Antibody recognition of a Streptomycetaceae deaminase domain

The target is a CMP/dCMP-type deaminase domain-containing protein from Streptomycetaceae.

Target sequence: MFDNQLPPGVGAALQRPGREPMTAVSAHTTLVDLHPAVTALLDRTEPAMRSVFHGRCPDAVLLSEVAVEAEASLAAEGVHDPDHEAVLDRMRHLLRGAALAAILLREPNDPAHERPIPPCSSCAPALADLGVTILEVPAS

Starting antibody Fv, with the heavy and light chains each numbered sequentially: VH: QVQLVQSGAEVKKPGASVKVSCKAFGYKFLEYLIHWVRQAPGQGLEWVGWIMPLLSQTRYAQKFQGRVTMTRDTSISTAYMELSRLRSDDTAVYYCARLGDFRHKYLDSWGQGTMVTVSS VL: DIQMTQSPSSVSASVGDRVTIACQASQYIGNYLNWYQQRPGKAPQLLIYAASILQSGVPSRFSGSGSGTDFTLTINSLQPEDFATYYCQQSEQDPRTFGGGTKLEIK

Predicted starting complex, target first:
């Protein structure tokens, strides 16, 4: 029943120069295993300022994928078991010139469907720390 | 299980346009890019471009820029590729394929292909 | 654009033989190299990704190696179903580019 409906959600795309965009869609409130460096970065937001979806939005999923890439990049250079800041520093490099856009996903006839939205209060500071530009312009 | 089903073969004259459809089954259509790849008879694989269904963003190979348009209809989980001003050297099988993993960026599911024949 | 050079363009071999196919990128692509198998009249199918990781269901007689710019697909002990065309593809950046293909034919 719930799995067969179009629940309210958020879709996000992360674009890096010269690369295919990465996409994630959050249709359910299922916890996701994030890379520990991303969890640590999100947790820098004061608890009272955190989103109710802290650690569960598609932005966090996309950042976690880049963190996995960053750790692999460090391993290829002979750096193994990096601390979180080393991973985040590599992510800032890998995210140079990157932009993120997000939209609401509702029923097709809902006027909110596909409307641009800003990152949640948990992810906004993390994206800013990583130097990711937020796009508020609709896809065209 | 993941499946991409394409529209049937097309025969066109030079100067016409063709629109190929690719219907997705068994996965969340908005979560994955769809790539288009073509293969002229007896030839290798040539990348045409991709569409991101989520935002309807596209990227096209330079040789097709200005002649190809990729769209999608999210209500029926279907991607489209339209190629205009057809020439005889556009004769090919056109495949849609899903990008399976952001980390490894491989095309894990392919449609059966759509033969487009351009002849006078 | 990253050019992918694949060699040989064709090879004749017998069942049980070992075949090696080479693929070279015009610039560094790390391990963003995929191999596809295409049987006659069929769509390509993913064989190997990340240069060396076998897709689920692919027999262990297939192996991939290499990183950076030089890559190799090896097929040990060829079987009748392995006679097909093989393509490498870089996935480091757009435009995605394929090698020219290697047609593996029965001798």
């Amino acid at each position: 029943m719930f799995d067969n409906q179009l629940p309210p959600g958020v879709g996000a795309a992360l674009q890096r120069p010269g690369r295919e965009p990465m996409t994630a869609v959050s249709a359910h409130t299922t916890l996701v295993d994030l890379h520990p460096a991303v969890t640590a970065l999100l947790d820098r937001t004061e608890p009272a300022m955190r989103s109710v979806f802290h650690g569960r939005c598609p932005d966090a999923v996309l950042l976690s994928e880049v963190a996995v890439e960053a750790e692999a990049s460090l391993a290829a250079e002979g750096v193994h078991d990096p601390d979180h800041e080393a991973v985040l520093d590599r992510m800032r490099h890998l995210l140079r010139g990157a932009a993120l856009a997000a939209i609401l996903l509702r029923e097709p006839n809902d006027p909110a469907h596909e409307r641009p939205i800003p990152p949640c209060s948990s992810c906004a500071p993390a994206l800013a720390d990583l130097g990711v530009t937020i796009l508020e312009v609709p896809a065209s | 299980q993941v499946q991409l089903v394409q529209s049937g073969a097309e025969v066109k004259k030079p100067g016409a346009s063709v629109k190929v459809s690719c219907k997705a089954f068994g996965y969340k259509f908005l979560e994955y890019l769809i790539h288009w790849v073509r293969q002229a008879p007896g030839q290798g694989l040539e990348w045409v471009g991709w569409i991101m269904p989520l935002l309807s963003q596209t990227r096209y190979a330079q040789k097709f820029q200005g002649r190809v348009t990729m769209t999608r209809d999210t209500s029926i989980s279907t991607a489209y590729m339209e190629l205009s001003r057809l020439r005889s050297d556009d004769t090919a099988v056109y495949y849609c394929a899903r990008l399976g993993d952001f980390r490894h960026k491989y095309l894990d599911s392919w449609g059966q292909g759509t033969m487009v024949t351009v002849s006078s | 654009d990253i050019q992918m050079t694949q060699s040989p363009s064709s090879v004749s071999a017998s069942v049980g033989d070992r075949v090696t196919i080479a693929c070279q990128a015009s610039q560094y692509i790390g391990n963003y190299l995929n191999w596809y198998q295409q049987r006659p009249g069929k769509a390509p199918q993913l064989l190997i990704y990340a240069a060396s990781i076998l897709q689920s269901g692919v027999p262990s007689r297939f192996s991939g190696s290499g990183s950076g710019t030089d890559f190799t697909l090896t097929i040990n002990s060829l079987q009748p179903e392995d006679f097909a065309t093989y393509y490498c593809q870089q996935s480091e950046q757009d435009p995605r580019t394929f090698g020219g293909g290697t047609k593996l034919e029965i001798k």

Nothing here has been measured in an assay; all structures and all effects on binding are a model's predictions.

The first variant carries light D94H, in CDR-L3, and the predicted effect is positive. The original aspartate lies close to target E20, putting two negative charges side by side. Histidine, largely uncharged at neutral pH, rests against the glutamate instead, so the gain probably comes from exchanging repulsion for contact. The substitution is kept.

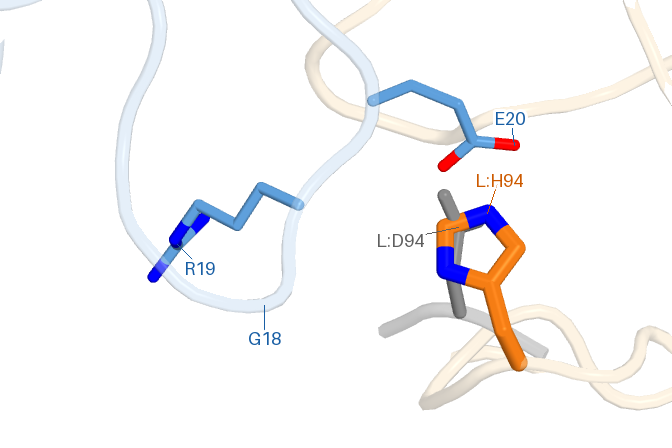
Light D94H beside target G18, R19 and E20, with the old side chain in gray, the new one in orange and the target's residues in blue. Each close-up shows one of several predicted models, with close polar atoms joined by dashes; the text counts only contacts that most of the models share.

Heavy L30W, in CDR-H1, underperforms the best design so far by a wide margin in silico. The leucine makes a hydrophobic contact with target L105, whereas the tryptophan variant cannot be placed on the target with confidence. The indole may be too bulky for this spot, although there is no reliable structure to show a clash. Leucine stays.

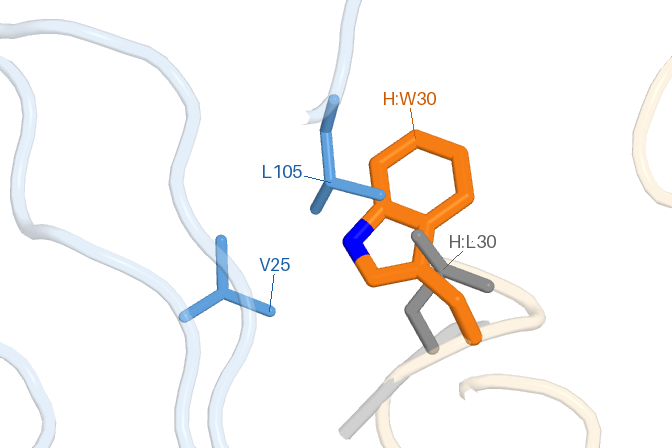
Heavy L30W with target V25 and L105.

With heavy L99F, in CDR-H3, the design is superior by the score. Both side chains lie against target E20, so the contact partner is unchanged. A flat aromatic ring plausibly fills the space beside the glutamate more completely while keeping the position nonpolar. Heavy F99 joins light H94 in the best design so far.

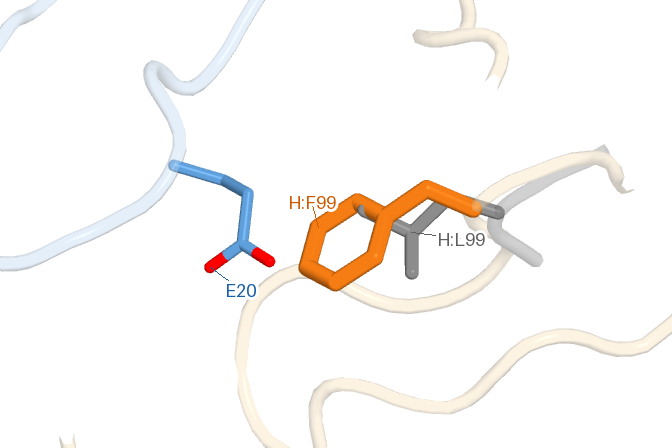
Heavy L99F next to target E20.

The predicted effect of heavy E31Q, in CDR-H1, is neutral. Like the glutamate, the glutamine has a backbone hydrogen bond to target T23 and touches target V25. It also reaches target H28 and hydrogen-bonds to it, while heavy L54 loses contact with target L105. These changes may offset each other, or each may matter little. The substitution is not adopted.

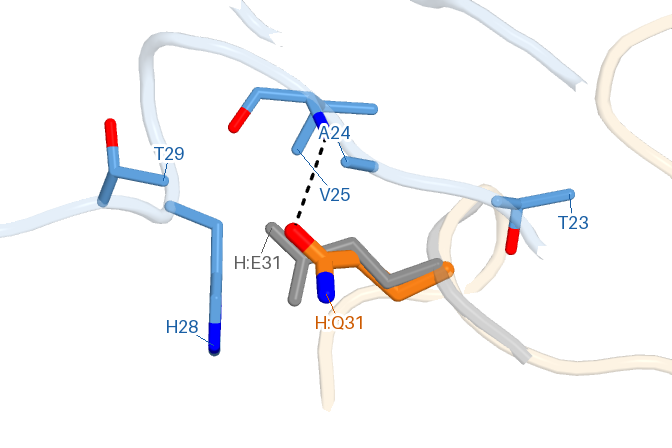
Heavy E31Q among target T23, V25 and H28.

The next variant combines heavy L30Y, heavy W50I and heavy R103V, one in each heavy-chain CDR, and is far inferior by the score. Before the change, heavy L30 meets target L105, heavy W50 covers target E20 and P21, and heavy R103 forms a salt bridge with target E65 while leaning on target V68. Afterward, no dependable binding arrangement emerges. Added bulk, the loss of a broad aromatic surface and the loss of a charge could each contribute, but their effects cannot be separated. All three are discarded.

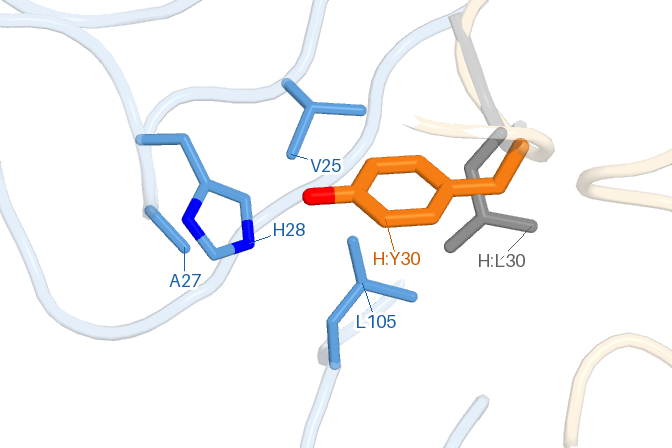
Heavy L30Y, overlaid on the earlier design's pose, near target V25, H28 and L105.

Heavy L33Y, in CDR-H1, has a strongly negative predicted effect. The leucine sits against target E20 and P21, the same pair that heavy W50 contacts, and with tyrosine the model finds no convincing complex. Several binder side chains converge here, which suggests there is little room for a longer, rigid ring bearing a hydroxyl group. The design retains leucine.

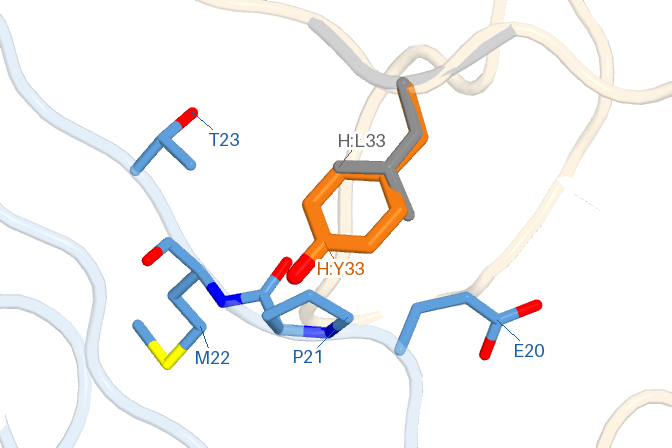
Heavy L33Y, overlaid on the earlier design's pose, along target E20 to T23.

Heavy K28H, also in CDR-H1, comes out about level with the best design so far. The lysine lies along target H28 and donates a hydrogen bond to its backbone; the shorter histidine only grazes target V25. Elsewhere, heavy L55 parts from target A13 and the salt bridge between heavy R103 and target E65 disappears. The contacts do not explain why these losses cost so little. The histidine is not carried forward.

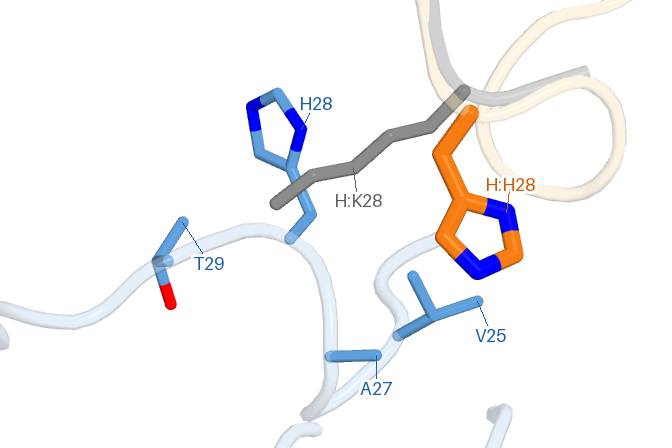
Heavy K28H near target V25, A27, H28 and T29.

Heavy L30I makes no appreciable difference in silico. Isoleucine has the same volume and hydrophobic character as leucine, and it preserves the contact with target L105. Set beside the tryptophan result, this suggests that the position tolerates a change in branching much better than an increase in size. The tyrosine-containing triple variant fits that reading, though it cannot confirm it. Leucine remains in place.

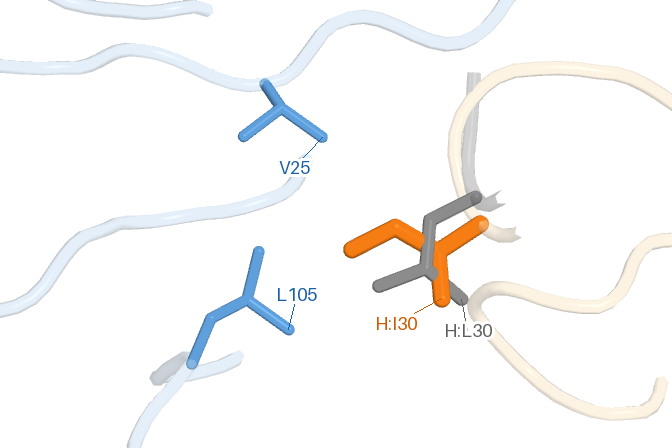
Heavy L30I with target V25 and L105.

In CDR-H2, heavy M52E is inferior by the score. Methionine spans target A13, P21 and T23, while glutamate keeps only the latter two. The heavy R103 salt bridge to target E65 is also lost. Heavy L30 gains a backbone hydrogen bond to target T23 and a contact with target V25, and heavy E31 bonds to the backbone of that valine, but these additions do not compensate. A likely cost is the partial burial of a carboxylate on a mostly nonpolar patch with no countercharge. Methionine is retained.

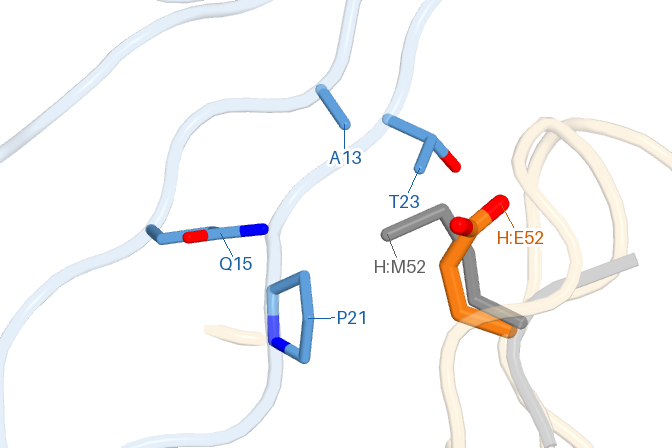
Heavy M52E among target A13, Q15, P21 and T23.

Made together, heavy L54Y, heavy F102L and heavy R103L underperform severely in silico. In the best design so far, heavy L54 in CDR-H2 nestles among target G11, A12, T23, I103 and L105. In CDR-H3, heavy F102 contacts target M22, and heavy R103 engages target E65 and V68. The variant has no trustworthy modelled position. Tyrosine may overfill the leucine's niche, and the arginine's charge is gone, but no single substitution can be blamed. None is kept.

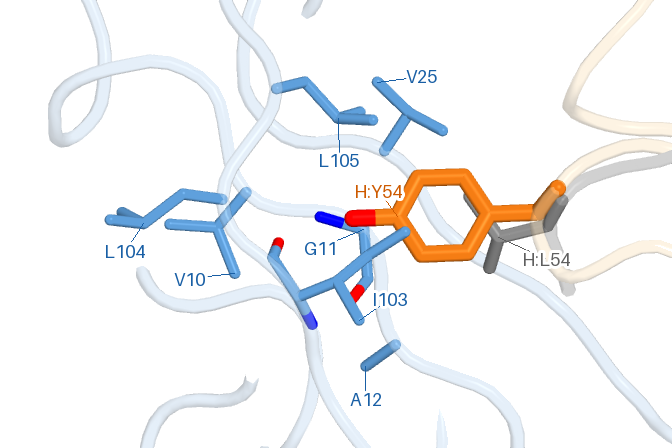
Heavy L54Y, overlaid on the earlier design's pose, with target G11, A12, I103 and L105.

For heavy R103W alone, the predicted effect is negative. Tryptophan maintains the contact with target V68 and adds one with target E69, but it cannot form the salt bridge to target E65. This acidic, helical part of the target appears to suit a flexible cation better than a large ring. Since the bridge also vanishes with heavy K28H at no evident cost, the indole's shape may share responsibility. Arginine stays.

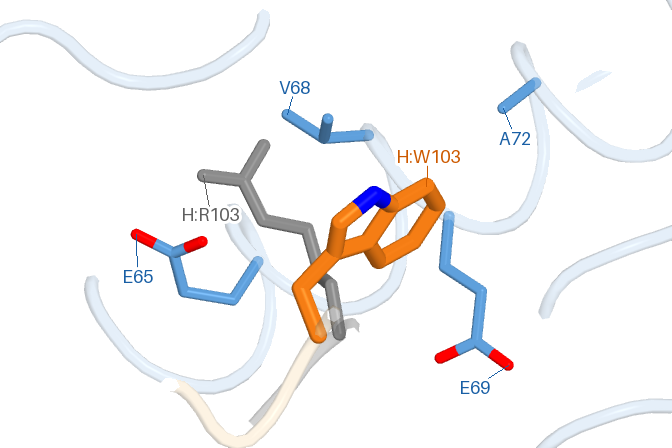
Heavy R103W beside target E65, V68, E69 and A72.

Heavy S56H, in CDR-H2, neither outperforms nor underperforms the best design so far. Neither serine nor histidine makes a lasting contact with the target, so the added ring presumably has nothing to work on. The serine is left as it is.

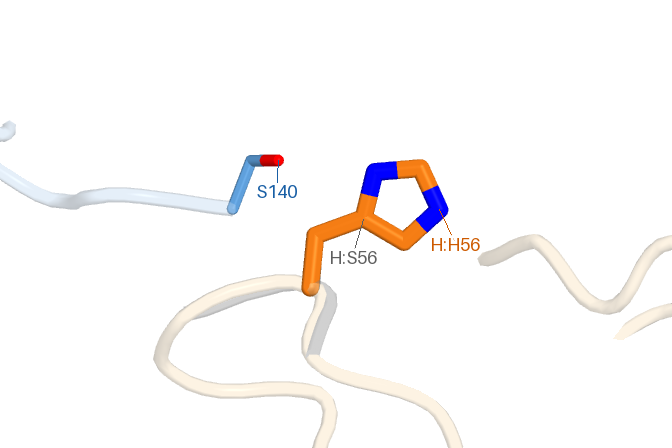
Heavy S56H shown with target S140.

Heavy F99Q is markedly inferior by the score. Where the phenyl ring lies against target E20, glutamine forms a hydrogen bond to it, as light H94 now does too. Heavy H35, however, loses both its hydrogen bond and its packing with that glutamate, and heavy L54 leaves target L105. New framework contacts, from heavy T74 to target E114 and from heavy S75 to target P108, do not make up the difference. The order of phenylalanine, then leucine, then glutamine suggests that nonpolar bulk here helps organize the site around target E20, and that this is worth more than a direct hydrogen bond. Phenylalanine is retained.

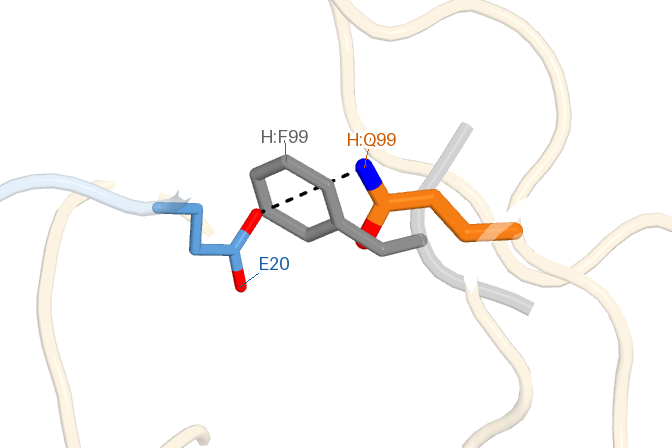
Heavy F99Q next to target E20.

With heavy F102I, the predicted effect is negligible. The phenylalanine rests on target M22, whereas isoleucine merely brushes target E65. Heavy E31 gains a hydrogen bond to the backbone of target V25, while light H94 loses one to the backbone of target G18 and heavy L55 slips off target A13. The aromatic contact therefore seems dispensable, but replacing it brings no advantage and the substitution is dropped.

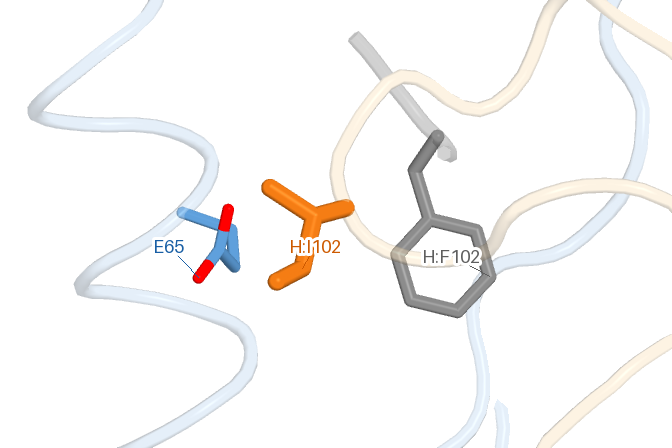
Heavy F102I near target E65, with the earlier binder overlaid on the new pose.

A variant bearing heavy K28T, light Y32W and light Q93E outperforms the best design so far in silico. The threonine gives up the lysine's contacts with target H28. Light Y32, in CDR-L1, only skims target R19 and E69, as light Q93, in CDR-L3, does target G18, and neither replacement touches the target consistently. The visible gain is indirect: heavy E31 hydrogen-bonds to the backbone of target V25. That bond also appears in earlier variants that bring no improvement, so the contacts leave the result unexplained, and no one substitution can take the credit. All three are carried forward.

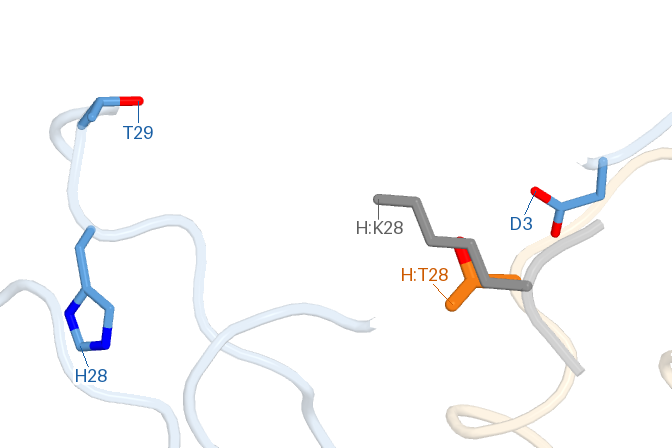
Heavy K28T with target D3, H28 and T29.

Heavy E31Q, tried again on this new background, is roughly equivalent by the score. Glutamine keeps the backbone hydrogen bond to target T23 and the packing against target V25, but loses the bond to the valine's backbone. That bond and the negative charge thus appear to contribute little. Glutamate remains.

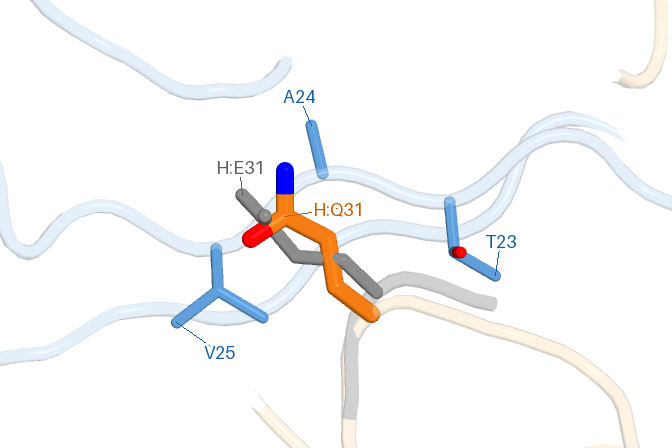
Heavy E31Q along target T23, A24 and V25.

The best design overall carries heavy K28T and L99F with light Y32W, Q93E and D94H. It is far superior to the starting antibody by the score, and its interface is predicted with moderate confidence.

Final sequence: VH: QVQLVQSGAEVKKPGASVKVSCKAFGYTFLEYLIHWVRQAPGQGLEWVGWIMPLLSQTRYAQKFQGRVTMTRDTSISTAYMELSRLRSDDTAVYYCARFGDFRHKYLDSWGQGTMVTVSS VL: DIQMTQSPSSVSASVGDRVTIACQASQYIGNWLNWYQQRPGKAPQLLIYAASILQSGVPSRFSGSGSGTDFTLTINSLQPEDFATYYCQQSEEHPRTFGGGTKLEIK

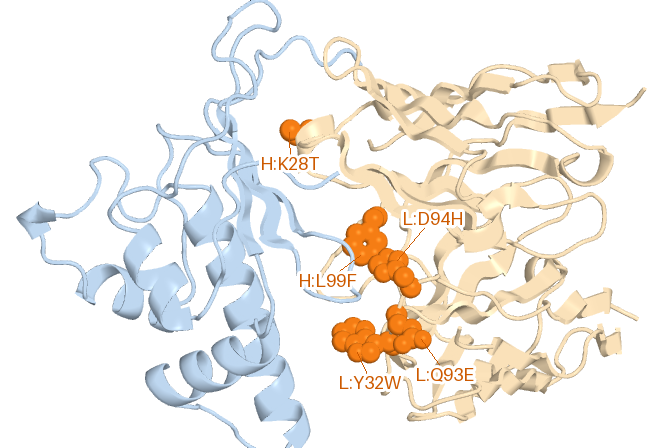
The whole final complex, with the target in pale blue, the binder in pale orange and the side chains that differ from the start as orange spheres.

The predictions favor a binder that closely surrounds target E20 and P21. Light R96 supplies the countercharge to the glutamate, heavy L33, H35 and W50 provide packing, heavy position 99 does best with a nonpolar ring, and light position 94 prefers histidine to an acid. On the neighboring strands and loop, they favor medium-sized hydrophobic side chains: heavy M52, L54 and L55 over the patch formed by target A13, T23 and I103, and leucine or isoleucine at heavy position 30 against target L105. Arginine at heavy position 103 suits target E65, and heavy R72, which is never varied, pairs with target E114. Heavy positions 28, 31, 56 and 102 accept the substitutions tried. The changes the predictions argue against are large aromatics at heavy positions 30, 33 and 103, a negative charge at heavy position 52 or light position 94, and a polar amide in place of the ring at heavy position 99, even when it offers a new hydrogen bond.